The target is a bacterial BRCT domain-containing protein: MTDSVLAFFRQKENQRIIEKLRQAGVRLEEKKTKAKDLPLAGLEFVITGRLDVSPRPEAEVRIKALGGKAGSDVTRKTNYLVVGTDPGSKLARAQSLGTTILSEEEFLKMLKEAEGKSK

The starting binder is a nanobody, numbered sequentially along its chain: QVQLQQSGGGLVQAGGSLRLSCAASGRTSDIYALGWFRQAPGKEREFVGGIDLRTGFETYADSVRGRFTISRDDAKATVYLQMNSLKPEDTAVYYCATDTDNYFSSKEEYFDIWGQGTQVTVSS

The two are predicted to dock like this:
């Protein structure tokens, strides 16, 4: 029973240390939270072929505005391959890696929904 | 530190329906996507469908498209697989698996935490 009192005081000091670390961590997260809160944050897209509705430069601007990345090559980090008309070799690489494929229609729906959430 | 608990399997007649559940516990904020896989006797494990938990985008294998639907209950940290119009060839052990490394792939090697599996048997 005497050891329980000592453990209680040690636990209070540990809680004080943990709170100081949490406060420091909270301030760091707040500095980075704006980009992390965007609807497509952490997502990388690659576009292959021709897009009929949203030209590639416009599509890439929209991806970046929503916090996503527009890559030039399909890698293991690519989350989505957007496939337009006459896709090139990137489609085969995406299929080999199991990369999720989006049609232009599916991609534009995803962008529209994400833009609605960022308001 | 993520754990997955599956439930909802069983025996059903062809044409019937089942709903599988995959409940996550632990550091569930680390989960980017959840996939469903299945393995029939004597066959390799195959992708059934998956959901990107950030975008809500669902993808399905061609063999189940239109019959299976993924849904989620974020309050319970649970993802469901609703299986309709079941066929004898859907008989398999079904697994849920999570992607905590942000790949969202149909390849099983990109899923790092796996549920225990649940048997689905579809009788003709």
């Amino acid at each position: 029973m005497t050891d329980s009192v000592l453990a209680f005081f040690r636990q209070k000091e540990n809680q004080r240390i943990i709170e100081k670390l949490r406060q420091a961590g909270v301030r760091l997260e707040e500095k980075k939270t704006k980009a992390k809160d965007l609807p497509l944050a952490g997502l990388e897209f690659v576009i292959t072929g021709r897009l009929d509705v949203s030209p590639r430069p416009e599509a890439e601007v929209r991806i970046k505005a929503l916090g996503g990345k527009a890559g030039s090559d399909v890698t293991r980090k690519t989350n989505y391959l957007v496939v337009g008309t006459d896709p090139g070799s990137k489609l085969a690489r995406a299929q080999s890696l199991g990369t999720t494929i989006l049609s232009e229609e599916e991609f534009l729906k995803m962008l529209k929904e994400a833009e609605g959430k960022s308001k | 530190q993520v754990q997955l608990q599956q439930s909802g399997g069983g025996l059903v007649q062809a044409g019937g329906s089942l709903r599988l559940s995959c409940a996550a516990s632990g550091r569930t904020s680390d989960i980017y996507a959840l996939g469903w896989f299945r393995q029939a006797p004597g066959k390799e494990r195959e992708f059934v469908g998956g959901i990107d938990l950030r975008t809500g985008f669902e993808t399905y294998a061609d063999s189940v498209r239109g019959r299976f639907t993924i849904s989620r209950d974020d309050a319970k940290a649970t993802v469901y697989l609703q299986m309709n119009s079941l066929k004898p060839e859907d008989t398999a052990v079904y697994y849920c698996a999570t992607d905590t490394d942000n790949y969202f792939s149909s390849k099983e090697e990109y899923f790092d935490i796996w549920g225990q599996g649940t048997q689905v048997t579809v009788s003709s």

All structures and binding effects here, however believable, are computed rather than measured.

What happens if the binder takes threonine 55 to isoleucine, tyrosine 103 to leucine and phenylalanine 104 to arginine?

Prediction: The variant is strongly deleterious, with no reliable pose. In the parent, Thr55 in CDR2 hydrogen-bonds to target Tyr80, while Tyr103 and Phe104 in CDR3 rest against target Arg76 and Tyr80, respectively. Isoleucine lacks the hydroxyl and arginine puts charge on an aromatic contact, but neither can be singled out.

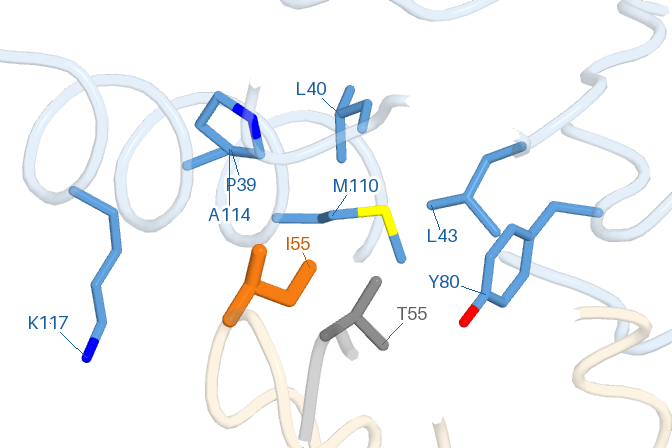
Threonine 55 to isoleucine near target Tyr80 and Met110, with the old side chain gray, the new orange and target residues blue. Throughout, dashed lines are the polar contacts of just the one model drawn; the text follows the consensus of the predictions, so the two can differ.

How does the binder respond to arginine 54 to tryptophan with tyrosine 110 to aspartate?

Prediction: Computed affinity is far lower, and placement becomes uncertain. The parent's Arg54 (CDR2) lies against target Leu43, and its Tyr110 (CDR3) against target Arg76. Aspartate might complement that arginine's charge, but offers no broad ring to lean on.

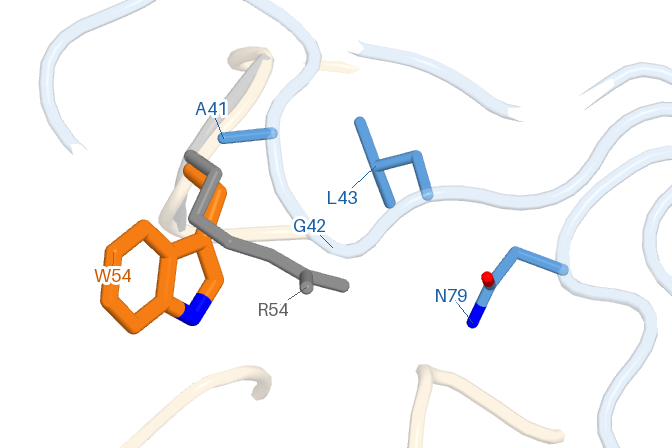
Arginine 54 to tryptophan, overlaid on the parent's pose, near target Leu43.

What about aspartate 52 to glycine and lysine 107 to arginine?

Prediction: This pair is strongly deleterious and yields no dependable complex. Binder Asp52 in CDR2 touches and hydrogen-bonds to target Tyr80, while Lys107 in CDR3 lies along target Leu97 and Gly98. Arginine keeps the charge and glycine removes a whole side chain, making the latter the likelier cause.

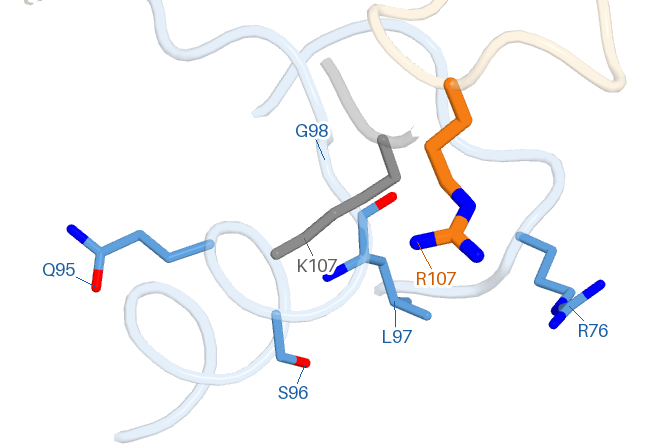
Lysine 107 to arginine near target Leu97 and Gly98.

Suppose CDR3 takes tyrosine 103 to leucine and serine 105 to asparagine: what follows?

Prediction: Modelled affinity is higher, and this variant becomes the parent. Leu103 trades the tyrosine's contact with target Arg76 for one with Lys77, and its backbone hydrogen-bonds to target Asn79. Asn105 keeps serine's bonds to the backbone of target Leu97 and Gly98 and adds packing against Gly98. Together these seem to outweigh a lost bond between binder Asn102 and target Gly42.

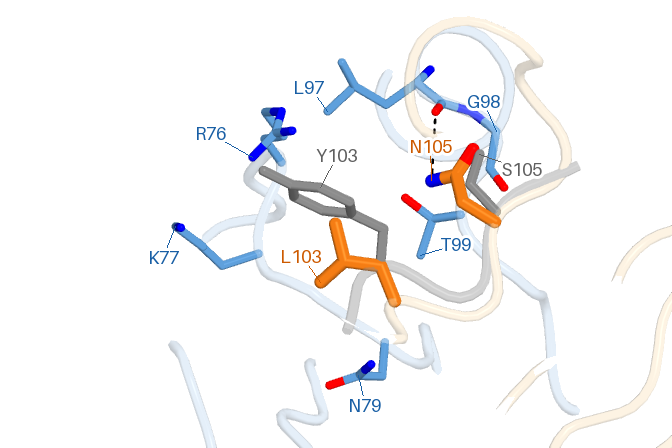
Tyrosine 103 to leucine and serine 105 to asparagine, with target Lys77, Asn79, Leu97 and Gly98.

Next along that loop, what comes of serine 106 to threonine and lysine 107 to leucine?

Prediction: The edits are deleterious, so the parent stays. Thr106 retains serine's hydrogen bonds to the backbone of target Gly98, and Leu107 covers target Leu97 and Gly98 as lysine does. The contacts leave the loss unexplained.

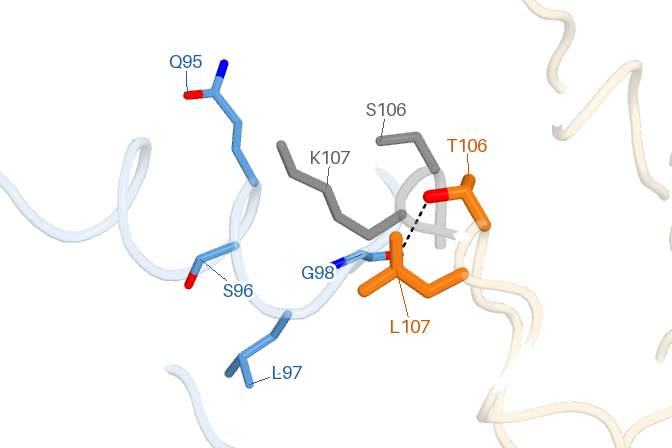
Serine 106 to threonine and lysine 107 to leucine beside target Leu97 and Gly98.

What is the effect of aspartate 52 to tyrosine with tyrosine 110 to asparagine?

Prediction: Expected affinity falls sharply, and no convincing pose emerges. A large ring replaces the compact partner of target Tyr80, while a small amide replaces the ring against target Arg76. Crowding at one site or lost packing at the other could be responsible.

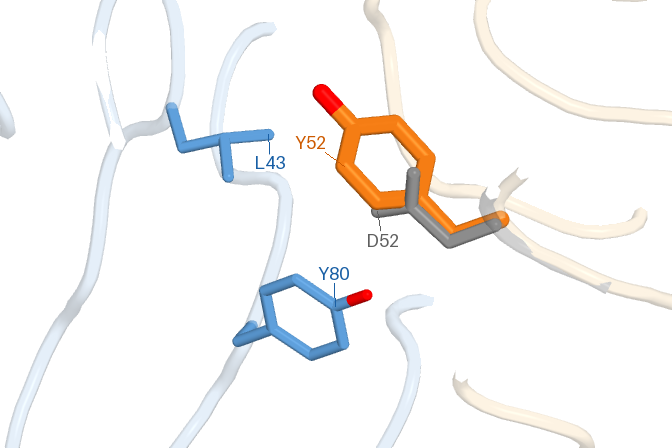
Aspartate 52 to tyrosine, overlaid on the parent's pose, near target Leu43 and Tyr80.

How does CDR2 fare with arginine 54 to lysine and phenylalanine 57 to tyrosine?

Prediction: The variant is strongly deleterious. Lys54 still meets target Leu43, adding contact with Ala41 and bonds to the backbone of Lys36 and Leu38. Tyr57 keeps phenylalanine's packing on target Tyr80, Thr100, Leu102, Glu106 and Met110, and hydrogen-bonds to Glu106. However, binder Phe104 loses its backbone bond to target Thr100. New hydrogen bonds need not repay the cost of stripping water from polar groups.

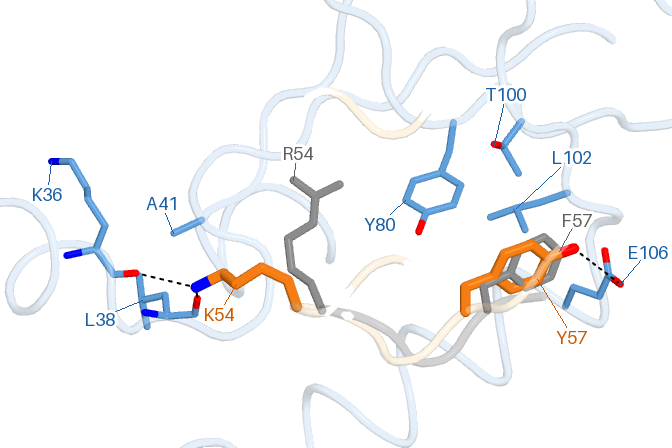
Arginine 54 to lysine and phenylalanine 57 to tyrosine, with target Lys36, Leu38, Tyr80 and Glu106.

In CDR3, what do asparagine 102 to glycine and phenylalanine 104 to leucine do?

Prediction: They are beneficial and are carried forward. The parent's Asn102 only grazes target Asn79, as does glycine. Leu104 gives up the ring's packing on target Tyr80 and Thr100 but keeps the backbone bond to Thr100, and binder Leu103 gains contact with Asn79. Smaller side chains may let the loop settle more comfortably.

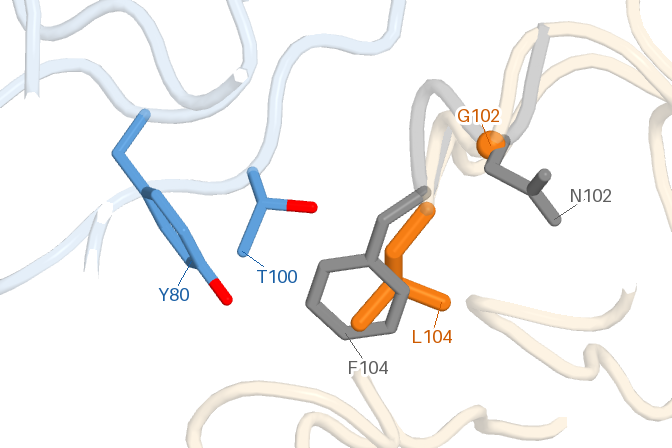
Asparagine 102 to glycine and phenylalanine 104 to leucine, with target Tyr80 and Thr100.

What if the binder takes threonine 100 to glutamate and lysine 107 to leucine?

Prediction: Computed affinity is lower, and the edits are dropped. Neither residue at binder position 100, in CDR3, holds a lasting target contact. Leu107 preserves the packing on target Leu97 and Gly98, and binder Gly102 gains a backbone bond to target Asn79. Nothing here accounts for the decline.

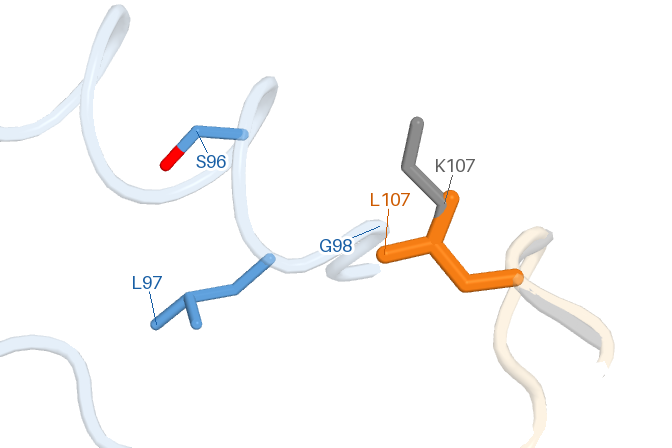
Lysine 107 to leucine beside target Leu97 and Gly98, with the parent overlaid on the new pose.

Where do threonine 55 to valine and phenylalanine 57 to lysine lead?

Prediction: This combination is deleterious. Val55 stays against target Met110 but cannot hydrogen-bond to Tyr80. Lys57 forms a salt bridge with target Glu106 and still touches Tyr80 and Leu102, yet loses Thr100 and Met110. Binder Ser106 also drops a bond to target Gly98. A charge pair may be poor compensation for the ring's broad coverage.

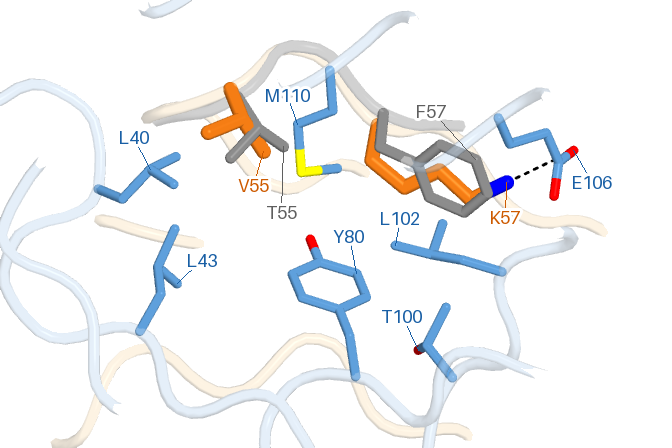
Threonine 55 to valine and phenylalanine 57 to lysine, with target Tyr80, Glu106 and Met110.

And arginine 54 to glutamine with phenylalanine 57 to tyrosine?

Prediction: Modelled affinity is much lower. Gln54 keeps the contact with target Leu43 and bonds to the backbone of Pro39 and Ala41, while Tyr57 again adds a bond to target Glu106, but the binder shifts position. The hydroxyl is a suspect, though both tyrosine variants also lose Arg54.

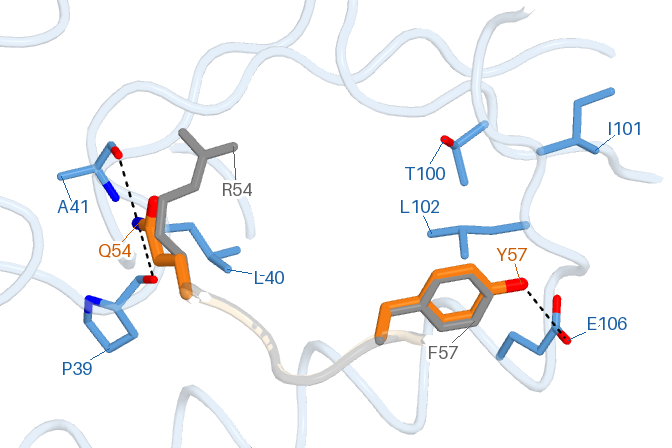
Arginine 54 to glutamine and phenylalanine 57 to tyrosine, with target Pro39, Ala41 and Glu106.

What results from serine 106 to tyrosine and tyrosine 110 to alanine?

Prediction: The effect is strongly deleterious. Tyr106 loses serine's bonds to target Gly98 and merely brushes target Thr100, while Ala110 abandons the packing and hydrogen bond with target Arg76. Binder Asn105 and Lys107 also loosen their hold on target Gly98 and Leu97, respectively. Contacts with target Asn79 rearrange, apparently without making up the difference.

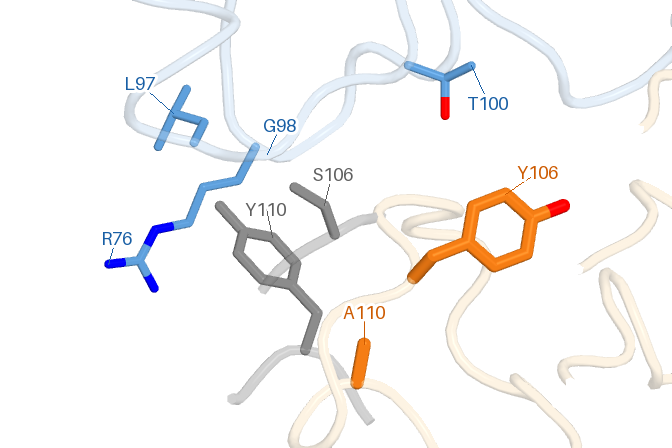
Serine 106 to tyrosine and tyrosine 110 to alanine, with target Arg76, Gly98 and Thr100.

How about aspartate 52 to glutamate, serine 106 to alanine and lysine 107 to proline?

Prediction: Expected affinity is far lower, with no trustworthy pose. Glutamate lengthens the partner of target Tyr80, alanine removes a hydroxyl beside target Gly98, and proline constrains the backbone where the binder meets target Leu97. Any of these could disturb the fit.

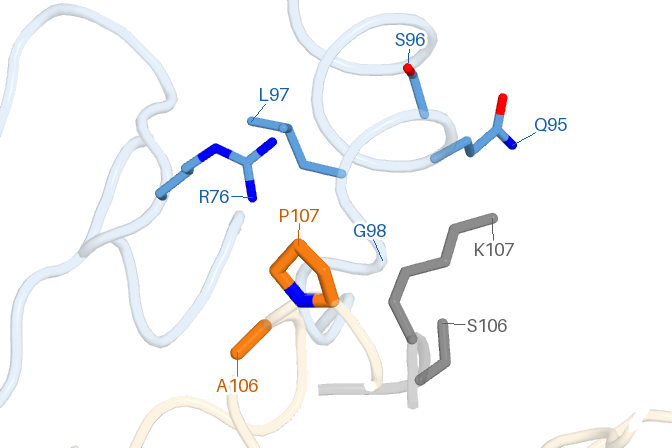
Serine 106 to alanine and lysine 107 to proline, overlaid on the parent's pose, near target Leu97 and Gly98.

What happens with threonine 55 to valine, aspartate 99 to asparagine and lysine 107 to leucine?

Prediction: The variant is beneficial and becomes the parent. Val55 keeps target Met110 while giving up the bond to Tyr80, Leu107 keeps target Leu97 and Gly98, and binder Gly102 gains a backbone bond to target Asn79. Binder position 99, in CDR3, makes no persistent contact before or after. Val55, Leu107 and the Gly102 bond have each appeared in deleterious variants, so removing Asp99's charge may matter, but that edit is never tested alone.

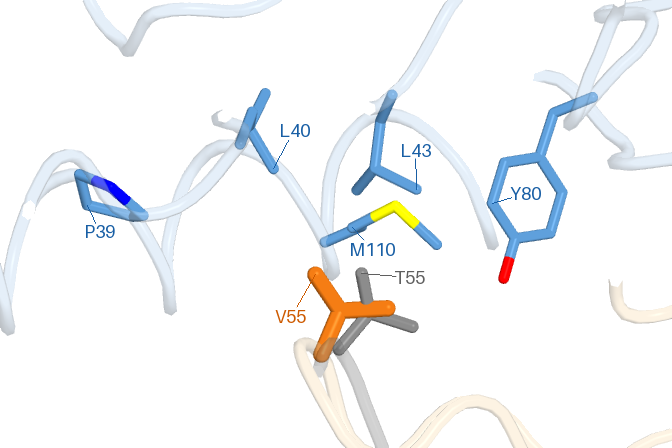
Threonine 55 to valine near target Tyr80 and Met110.

What follows from arginine 54 to threonine, valine 55 to asparagine and tyrosine 110 to alanine?

Prediction: Computed affinity drops steeply. Thr54 hardly reaches target Leu43, Asn55 only skims target Met110 and its neighbors, and Ala110 loses tyrosine's packing on target Arg76 and bond to the Leu97 backbone. The pose moves, costing binder Asp52 its packing on target Tyr80 and Gly102 its bond to target Asn79. These short or polar replacements seem unable to maintain the fit.

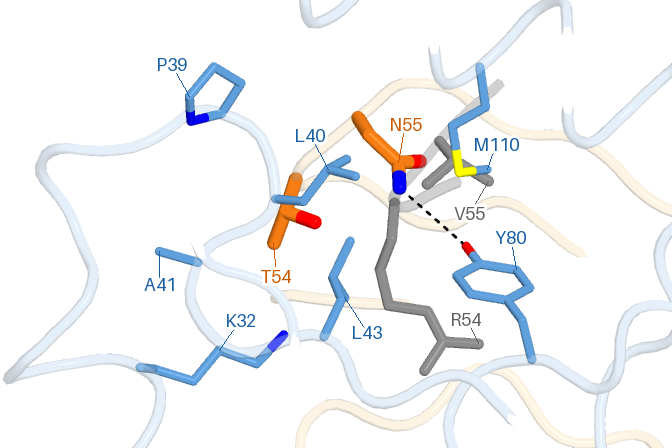
Arginine 54 to threonine and valine 55 to asparagine, with target Leu43, Tyr80 and Met110.

How do phenylalanine 57 to histidine, serine 106 to asparagine and tyrosine 110 to alanine fare?

Prediction: They are strongly deleterious. The smaller, more polar His57 retains target Tyr80, Leu102 and Met110 but loses Thr100 and Glu106. Asn106 preserves the backbone pairing with target Gly98, while Ala110 again releases target Arg76 and Leu97. Reduced aromatic coverage is a plausible cause.

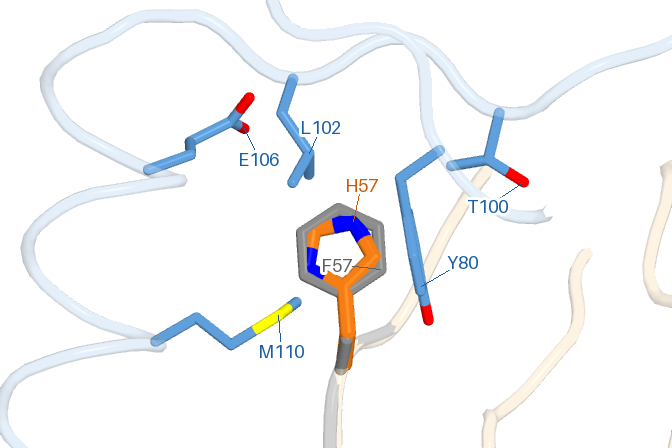
Phenylalanine 57 to histidine, with target Tyr80, Thr100, Leu102, Glu106 and Met110.

The best design overall is the current parent, carrying Val55, Asn99, Gly102, Leu103, Leu104, Asn105 and Leu107, with a confidently modelled interface and far higher predicted affinity than the start: QVQLQQSGGGLVQAGGSLRLSCAASGRTSDIYALGWFRQAPGKEREFVGGIDLRVGFETYADSVRGRFTISRDDAKATVYLQMNSLKPEDTAVYYCATNTDGLLNSLEEYFDIWGQGTQVTVSS

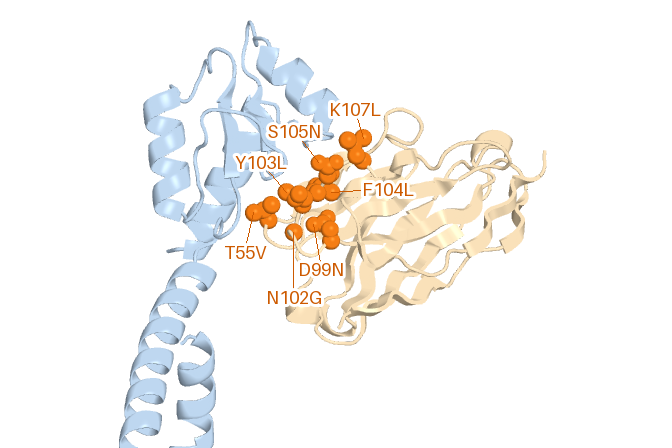
The final complex, with the target pale blue, the binder pale orange and side chains that differ from the start as orange spheres.

What, then, does this target want? In CDR2, the predictions favor a short hydrogen-bonding Asp52 at target Tyr80, a long Arg54 against Leu43, a compact Val55 or Thr55 against Met110, and a nonpolar Phe57 spanning the patch around target Tyr80 and Leu102.

In CDR3, they favor close backbone contact: Gly102 and Leu103 at target Asn79, Leu104 at target Thr100, and polar Asn105 and small Ser106 along the target's Leu97–Gly98 backbone. Position 107 offers that stretch a hydrocarbon surface, and aromatic Tyr110 covers target Arg76.

The predictions discourage replacing binder Asp52, Arg54, Phe57, Ser106 or Tyr110, and especially trading broad packing for an extra polar bond. Because edits always come in groups, these preferences are inferences about combinations rather than established effects of single residues.